How does an antibody hold a surface where oily side chains sit right beside charged ones? It has to cover the nonpolar groups without stripping water from charges that it leaves unpartnered. That is the problem posed by this site on small ribosomal subunit protein uS19c from the Heliantheae alliance, which is built partly of loops and partly of helices.

The target sequence is: MAPLINRFPFVANHLKRMITKLNANDEKHVIKSWSRASMIIPEMVGHRIAIHNGKKHRPIQIKDAMVGHKLGEFALTRARKPQKQQNVKKPGKKK

The starting antibody Fv is: VH: QVQLVQSGAEVKKPGSSVKVSCKASGGTFSDAVINWVRQAPGQGLEWMGGIDPKDGTANYAQKFQGRVTITADKSTSTAYMELSSLRSEDTAVYYCARTPLTKNPLSYFLDVWGQGTTVTVSS VL: QSVLTQPPSASGTPGQRVTISCSGSSSNIRAYLVNWYQQLPGTAPKLLIYDNNKRASGVPDRFSGSKSGTSASLAISGLQSEDEADYYCAAANFLLKSLVFGGGIKLTVL

The predicted pose of the binder on its target:
């Protein structure tokens, strides 16, 4: 059986400070972060966190189901398609 | 089955320190956080702090920061809580209690409790 | 001045269903899992309900937990005289790396 997560898991200090501040003021600003290793905790739910994916900060809406996962799990470098790719129309030139 | 057995009652003078022990048996010591909770006479439960014996990381309630030290000795499966600069208000029963590891990363409950150690601070 | 608020006492008669409350806020009860502890006179506390609504090993199914909004409840159906005890709610705060208890409620069985 794989080891369980340590108690009181890692959350980067800048995320702690920002989430604490925004929740105290009942505000919803996008939070920029490079911390892919931070765990998603309940205080983050309902916020948008823009995680750097190596190129850009990609905003992600934090939902209840994400709690307990790391932010990096949702900071993909490519869009993931939910359907089989059969539509080959392109809106513009390829790069 | 896991059991937590604590050291015996202590009578202390104001300004001194007390060190209470909590020995785990019947399970794997490193697979749980050991917490310390106190209860003054006629009062409720108050969390003081806890330690993860695997890596020695301790967390403390703000009220006790600077006065409490929680340590663990994996070789004896024993956790310790030391409270310094004792005052009469520190007279209480001190419990250790175990938080097991689970698959739910938000889960934090105290499933096994020690019998308690009465500490009396007489002035 | 507990962060989690419980009335100081409650009462019921044998066979009755009794609900014991724990009030908090969006920053604790709504956000975190709630646990319940029973303390019989002169004994250490014991775990009763964990993770809002799961019974600890050996706890009869007449004990149940629930949570709605910023409040948590412990329900005891078929109340028995041995249920006379102090009951504490508790929750961890992972942002502050801390655990808090309610002030406790003394249940009297009449």
């Amino acid at each position: 059986m794989a080891p369980l997560i340590n108690r009181f898991p890692f959350v980067a200090n800048h995320l702690k400070r920002m989430i604490t501040k925004l929740n105290a003021n009942d505000e919803k600003h996008v939070i920029k972060s490079w911390s892919r290793a931070s765990m998603i905790i309940p205080e983050m739910v309902g916020h948008r966190i823009a995680i750097h994916n190596g190129k850009k900060h990609r905003p992600i809406q934090i939902k209840d189901a994400m709690v307990g996962h790391k932010l990096g799990e949702f900071a993909l470098t490519r869009a993931r398609k939910p359907q089989k790719q059969q539509n080959v129309k392109k809106p513009g030139k390829k790069k | 089955q896991v059991q937590l057995v604590q050291s015996g009652a202590e009578v202390k003078k104001p300004g001194s320190s007390v060190k209470v022990s909590c020995k785990a048996s019947g399970g794997t010591f490193s697979d749980a956080v050991i917490n310390w909770v106190r209860q003054a006479p006629g009062q409720g439960l108050e969390w003081m702090g806890g330690i993860d014996p695997k890596d020695g990381t301790a967390n403390y309630a703000q009220k006790f920061q600077g006065r409490v030290t929680i340590t663990a000795d994996k070789s004896t499966s024993t956790a310790y809580m030391e409270l310094s600069s004792l005052r009469s208000e520190d007279t209480a029963v001190y419990y250790c209690a175990r938080t097991p590891l689970t698959k739910n990363p938000l889960s934090y409950f105290l499933d096994v409790w020690g019998q308690g150690t009465t500490v009396t601070v007489s002035s | 001045q507990s962060v989690l608020t419980q009335p100081p006492s409650a009462s019921g008669t044998p066979g009755q269903r009794v609900t014991i409350s724990c009030s908090g806020s969006s920053s604790n009860i709504r956000a975190y899992l709630v646990n319940w502890y029973q303390q019989l006179p002169g004994t250490a506390p014991k775990l009763l309900i964990y993770d809002n609504n799961k019974r600890a090993s050996g706890v009869p199914d007449r004990f149940s937990g629930s949570k709605s909004g910023t409040s948590a409840s412990l329900a005891i159906s078929g109340l028995q005289s041995e249920d006379e005890a102090d009951y504490y709610c508790a929750a961890a705060n992972f942002l502050l790396k801390s655990l808090v208890f309610g002030g406790g409620i003394k249940l009297t069985v009449l």

Binder residues are marked HC for the heavy chain or LC for the light chain, and unmarked residues belong to the target. Numbering runs sequentially along each chain and follows no antibody scheme. All structures and outcomes here are computed, so every change in binding is a prediction rather than a measurement. Each design is made from, and compared with, the best one so far, called the reference.

Q: What happens to the starting Fv with HC T102V/LC K97R, one edit in each CDR3?

A: The design ranks far worse. In the reference, HC T102 only grazes target R7, while LC K97 lies against F8 with its positive charge near K16. Arginine keeps that charge and valine removes a hydroxyl, but the variant has no reliable modelled pose, and the loss cannot be assigned to either edit.

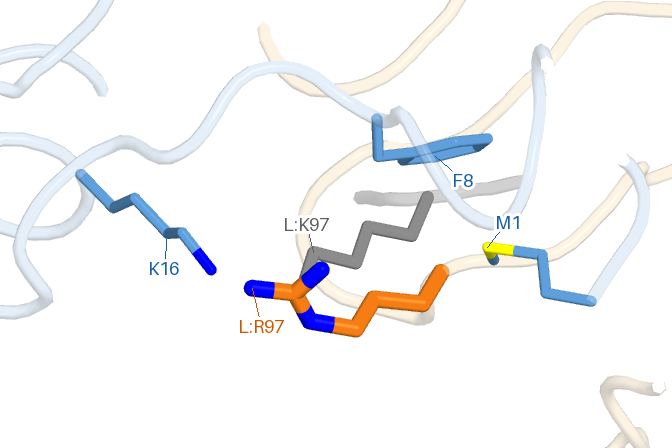
LC K97R is shown near target F8 and K16, with the old side chain in gray, the new one in orange and target residues in blue. These views use one predicted model apiece and draw its polar contacts as dashes; the discussion ignores those that don't recur across predictions.

Q: What does one added hydroxyl do, as LC F94Y in CDR-L3?

A: It is predicted to impair binding. The phenylalanine rests on target F8 and P9, both nonpolar. Tyrosine cannot be placed with confidence, but a reasonable inference is that its hydroxyl finds too little room or no partner there.

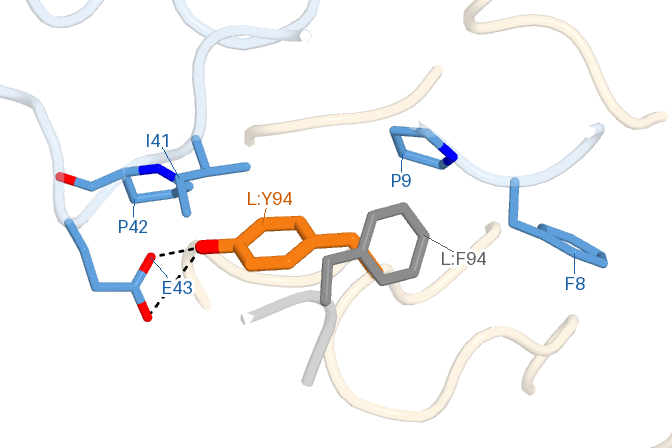
LC F94Y is shown with target F8, P9, I41, P42 and E43.

Q: How do two aspartates in CDR-H3, HC T102D/P105D, fare?

A: They bring a large predicted loss. HC T102 has little contact to give up, whereas HC P105 sits against target M39 and G68. No dependable pose emerges. Trading a rigid, nonpolar ring for a charge may cost both packing and loop shape, though either edit could contribute.

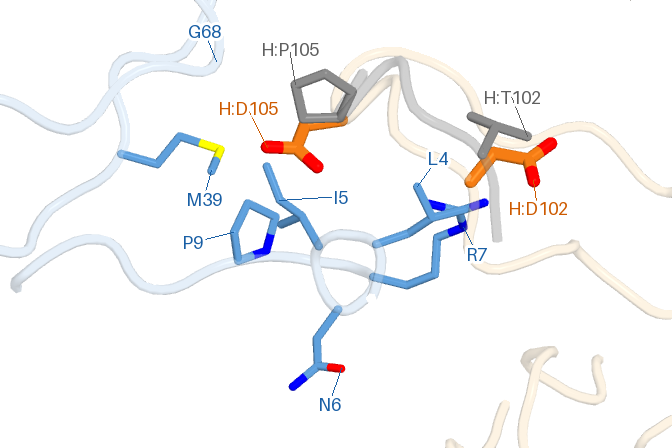
HC T102D/P105D is laid onto the reference pose, near target R7, P9, M39 and G68.

Q: Suppose a CDR-H3 leucine becomes an amide of similar size, HC L101Q. What follows?

A: This design ranks far worse. The leucine touches target L4 and R7, and the glutamine variant has no trustworthy pose. In this reference, the position probably supplies nonpolar packing that an amide replaces poorly.

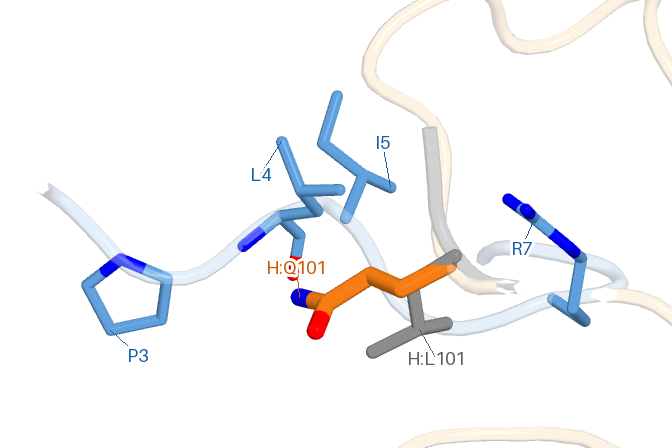
HC L101Q is overlaid on the reference pose beside target P3, L4, I5 and R7.

Q: What about replacing both CDR-H3 threonines, with HC T99N/T102V?

A: Binding is predicted to be strongly impaired. HC T99 packs against target R7, which HC T102 just brushes, and the new contacts are uncertain. HC T102V has now appeared in two losing designs, but never alone, so its own effect is unknown.

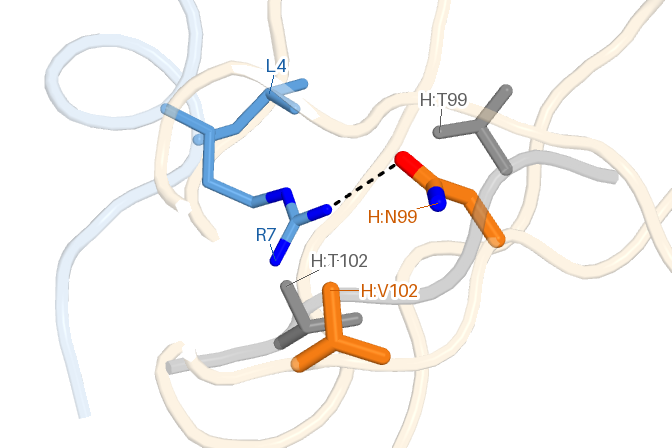
HC T99N/T102V appears with target L4 and R7.

Q: How does a glutamate do as a single edit, HC P105E?

A: The predicted loss is large. The proline that meets target M39 and G68 is gone, and no convincing pose results. Both acids tried here accompany a loss, and this one acts alone, which suggests that the position needs proline's nonpolar surface, its backbone restraint, or both.

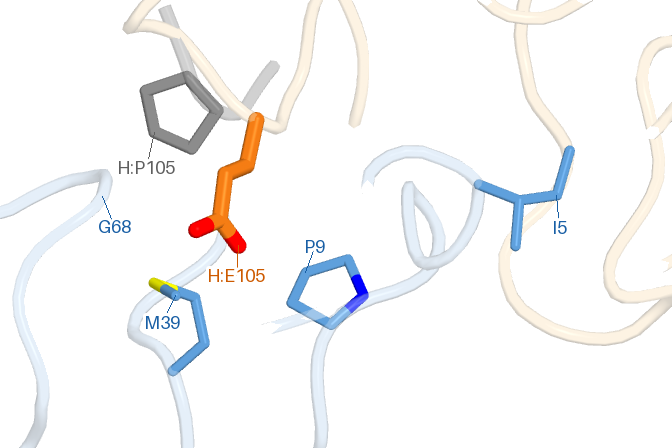
HC P105E is drawn with target I5, P9, M39 and G68.

Q: Where does HC P100D/LC K97I land, adding an acid to CDR-H3 and removing a base from CDR-L3?

A: It ranks about the same, so the reference stays. The backbone hydrogen bond from HC P100 to target R7 disappears, the aspartate makes no lasting contact, and HC L101 comes away from L4. LC I97 keeps the contact with F8 without putting a like charge near K16. A benefit and a cost may be cancelling.

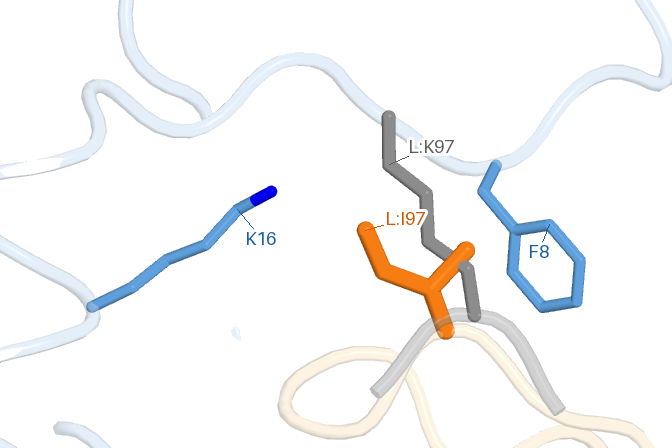
LC K97I is shown beside target F8 and K16.

Q: What comes of editing CDR-L1 and CDR-L3 together, with LC Y32M/K97P?

A: The pair ranks worse. LC Y32 lies on target P42 and E43 and hydrogen bonds to E43, a bond that methionine's side chain cannot donate. Proline removes the charge near K16 but also constrains its loop. Without a reliable pose, these remain possible causes only.

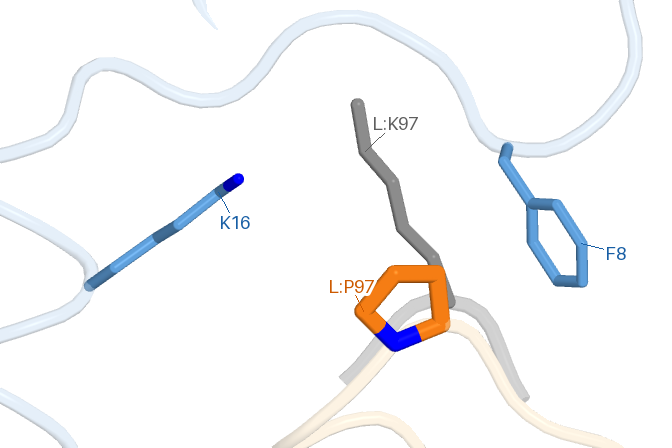
LC K97P is placed on the reference pose with target F8 and K16.

Q: What if a CDR-H3 aromatic ring gives way to an amide, HC Y108Q?

A: This is predicted to improve binding, and the design becomes the reference. Tyrosine packs against target R7 and F8, whereas glutamine packs against R7 and hydrogen bonds to both its backbone and its side chain. The pose shifts, adding a hydrogen bond from HC N35 to R7 and bringing LC R30 onto D64 and LC F94 onto P42. The slimmer polar side chain plausibly lets both chains settle more favorably.

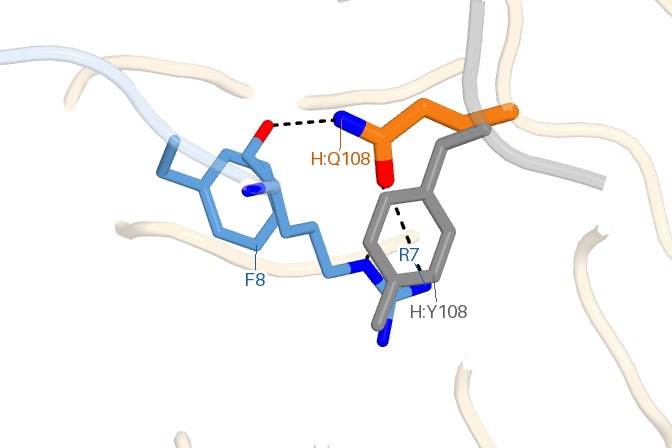
HC Y108Q is shown with target R7 and F8.

Q: With HC Y108Q carried forward, what is the effect of HC V33I/LC F94N?

A: The result is a large predicted loss. HC V33, in CDR-H1, touches target R7. LC F94 now spans F8, P9, I41 and P42, with a backbone hydrogen bond to E43. The variant's pose is unresolved. A small polar asparagine is unlikely to cover that patch, although the bulkier isoleucine may also matter.

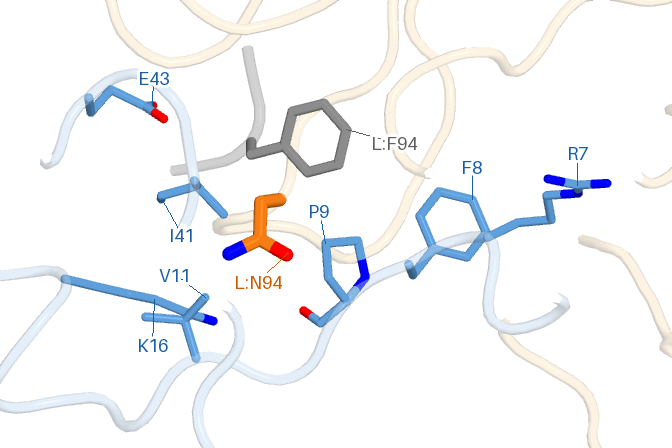
LC F94N is drawn among target residues including F8, P9, I41 and E43.

Q: Does LC F94Y behave differently in the shifted pose?

A: It ranks far worse than this reference. The phenylalanine has four nonpolar neighbors here, and the tyrosine variant again lacks a credible pose. Two losses from the same isolated edit suggest that this patch has little tolerance for a hydroxyl on the ring.

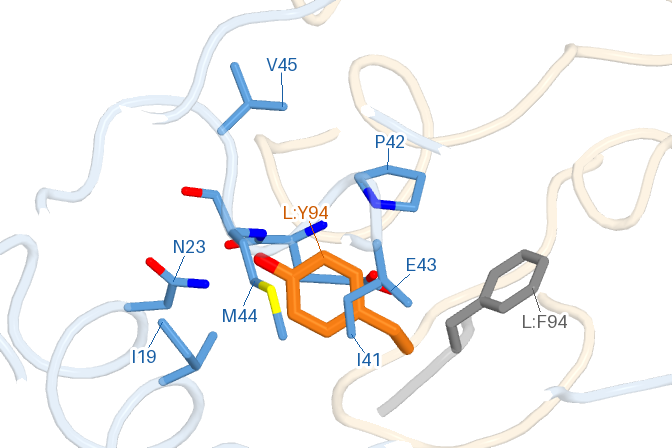
LC F94Y is laid onto the reference pose near target I41, P42, E43 and M44.

Q: How does HC L110M/LC Y32L, in CDR-H3 and CDR-L1, compare?

A: It is predicted to impair binding greatly. HC L110 has no persistent target contact, while LC Y32 rests on P42 and E43. The new side chains cannot be located reliably. Both designs that remove this tyrosine lose, consistent with a preference for its flat ring, but each carries a second edit.

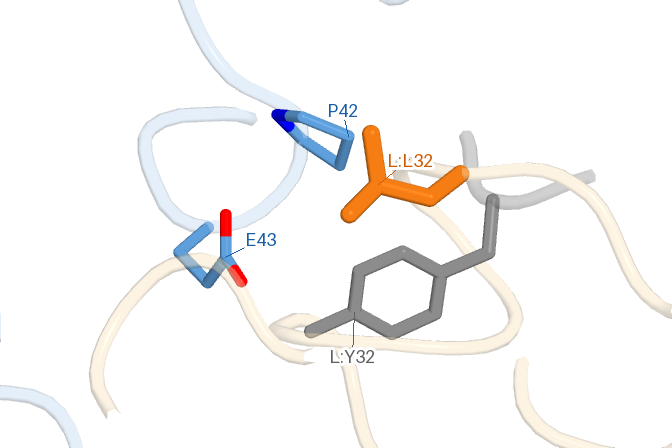
LC Y32L is superposed on the reference pose beside target P42 and E43.

Q: What do an acid in CDR-L1 and a proline in CDR-L3 do, as LC N28D/L95P?

A: They give a large predicted gain, and both pass into the new reference. LC N28 skims target V45, and the aspartate has no steady partner. LC L95 reaches K16, I19, I41 and E43, of which proline keeps the last two. E43 gains a backbone hydrogen bond with LC Q1 and packing from LC F94. Meanwhile HC N35 and HC Q108 each lose a hydrogen bond to R7, and HC N59 loosens from F8. These contacts do not explain so large a gain. Proline may steady the loop beside LC F94, but neither edit is tested alone.

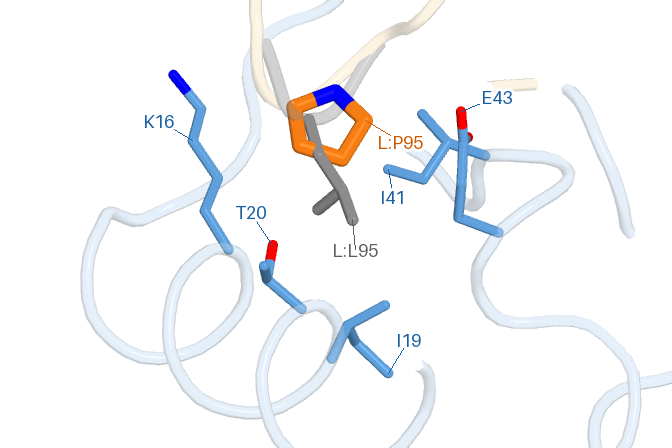
LC L95P is shown with target K16, I19, T20, I41 and E43.

Q: From there, what happens with HC T102H/LC P95E?

A: The design ranks far worse. HC T102 makes only glancing contact with target L4, and LC P95 sits on I41 and E43. No firm pose is available, but glutamate would free the backbone and could bring a negative charge near E43. The larger histidine may add its own cost.

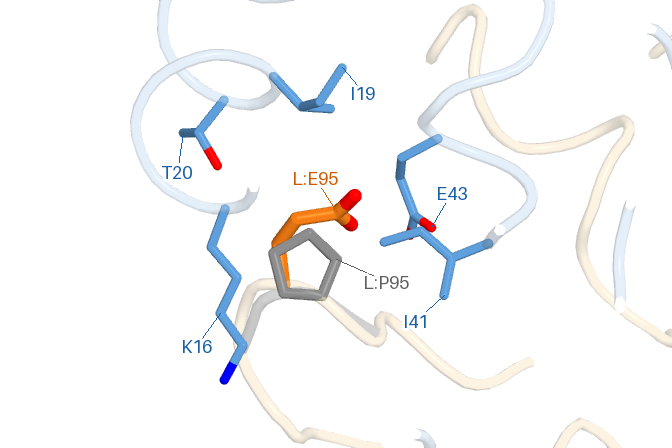
LC P95E is overlaid on the reference pose near target K16, I41 and E43.

Q: And the opposite charge there, together with a CDR-H2 edit, HC N59M/LC P95R?

A: Binding is predicted to be impaired. HC N59 hardly reaches target F8, and methionine finds no stable contact. The arginine lies along K16, T20 and E43 and hydrogen bonds to T20, but gives up I41. E43 also loses its bond with LC Q1 and its packing with LC F94. A new hydrogen bond evidently need not repay what is disturbed around it.

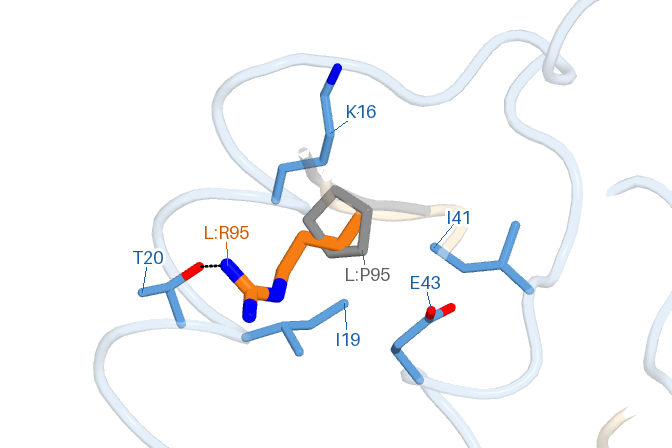
LC P95R appears with target K16, T20, I41 and E43.

Q: What results from HC L101E/LC K97V, which edits both CDR3 loops?

A: The design ranks better and becomes the reference. HC L101 packs against target L4, while the glutamate only brushes R7. LC V97 keeps F8, adds I5 and removes the like charge near K16. Elsewhere HC D31 gains a backbone hydrogen bond to R7, HC V33 meets N6, and HC N59 meets I5. Relief of repulsion is a plausible contributor, but the edits are not separated. Given the earlier loss with HC L101Q, leucine may matter less in this pose, an acid may suit nearby R7, or the valine may outweigh a cost.

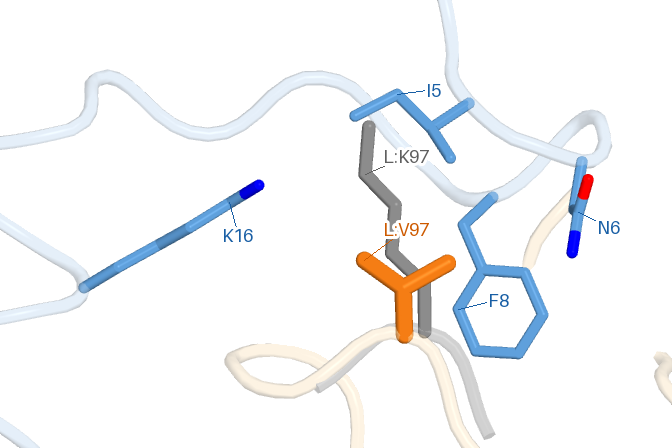
LC K97V is shown with target I5, N6, F8 and K16.

This design is the best of the series. It carries HC L101E/Y108Q and LC N28D/L95P/K97V, ranks far better than the start, and has a confidently predicted interface.

Its sequence is: VH: QVQLVQSGAEVKKPGSSVKVSCKASGGTFSDAVINWVRQAPGQGLEWMGGIDPKDGTANYAQKFQGRVTITADKSTSTAYMELSSLRSEDTAVYYCARTPETKNPLSQFLDVWGQGTTVTVSS VL: QSVLTQPPSASGTPGQRVTISCSGSSSDIRAYLVNWYQQLPGTAPKLLIYDNNKRASGVPDRFSGSKSGTSASLAISGLQSEDEADYYCAAANFPLVSLVFGGGIKLTVL

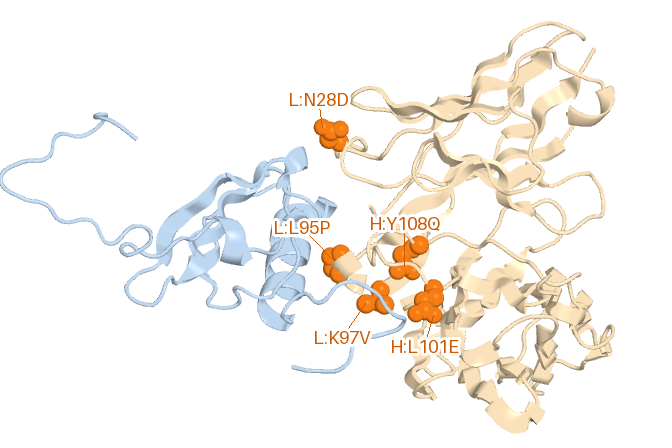
The whole final complex is shown with the target in pale blue, the binder in pale orange and the side chains that differ from the start as orange spheres.

So what does this target want from a binder? The predictions favor nonpolar cover for F8, P9, I41 and P42, centered on a phenylalanine at LC 94. Around it, the best design has a tyrosine at LC 32 that hydrogen bonds to E43, a proline at LC 95, and a small uncharged side chain at LC 97 against I5 and F8, although those choices are tested only in pairs. HC P105 and HC L106 extend the nonpolar cover to M39 and V67.

The predictions also favor polar partners around target R7, most clearly a glutamine at HC 108 that reaches its backbone. In the final model, HC S30 and HC D31 add backbone hydrogen bonds to R7, HC D52 forms a salt bridge with it, and LC R30 forms another with D64. The clearest things to avoid are a hydroxyl on the ring at LC 94, an acid at HC 105 and, in the starting context, glutamine at HC 101. With less certainty, the predictions disfavor either charge at LC 95, a positive charge at LC 97 and loss of the ring at LC 32.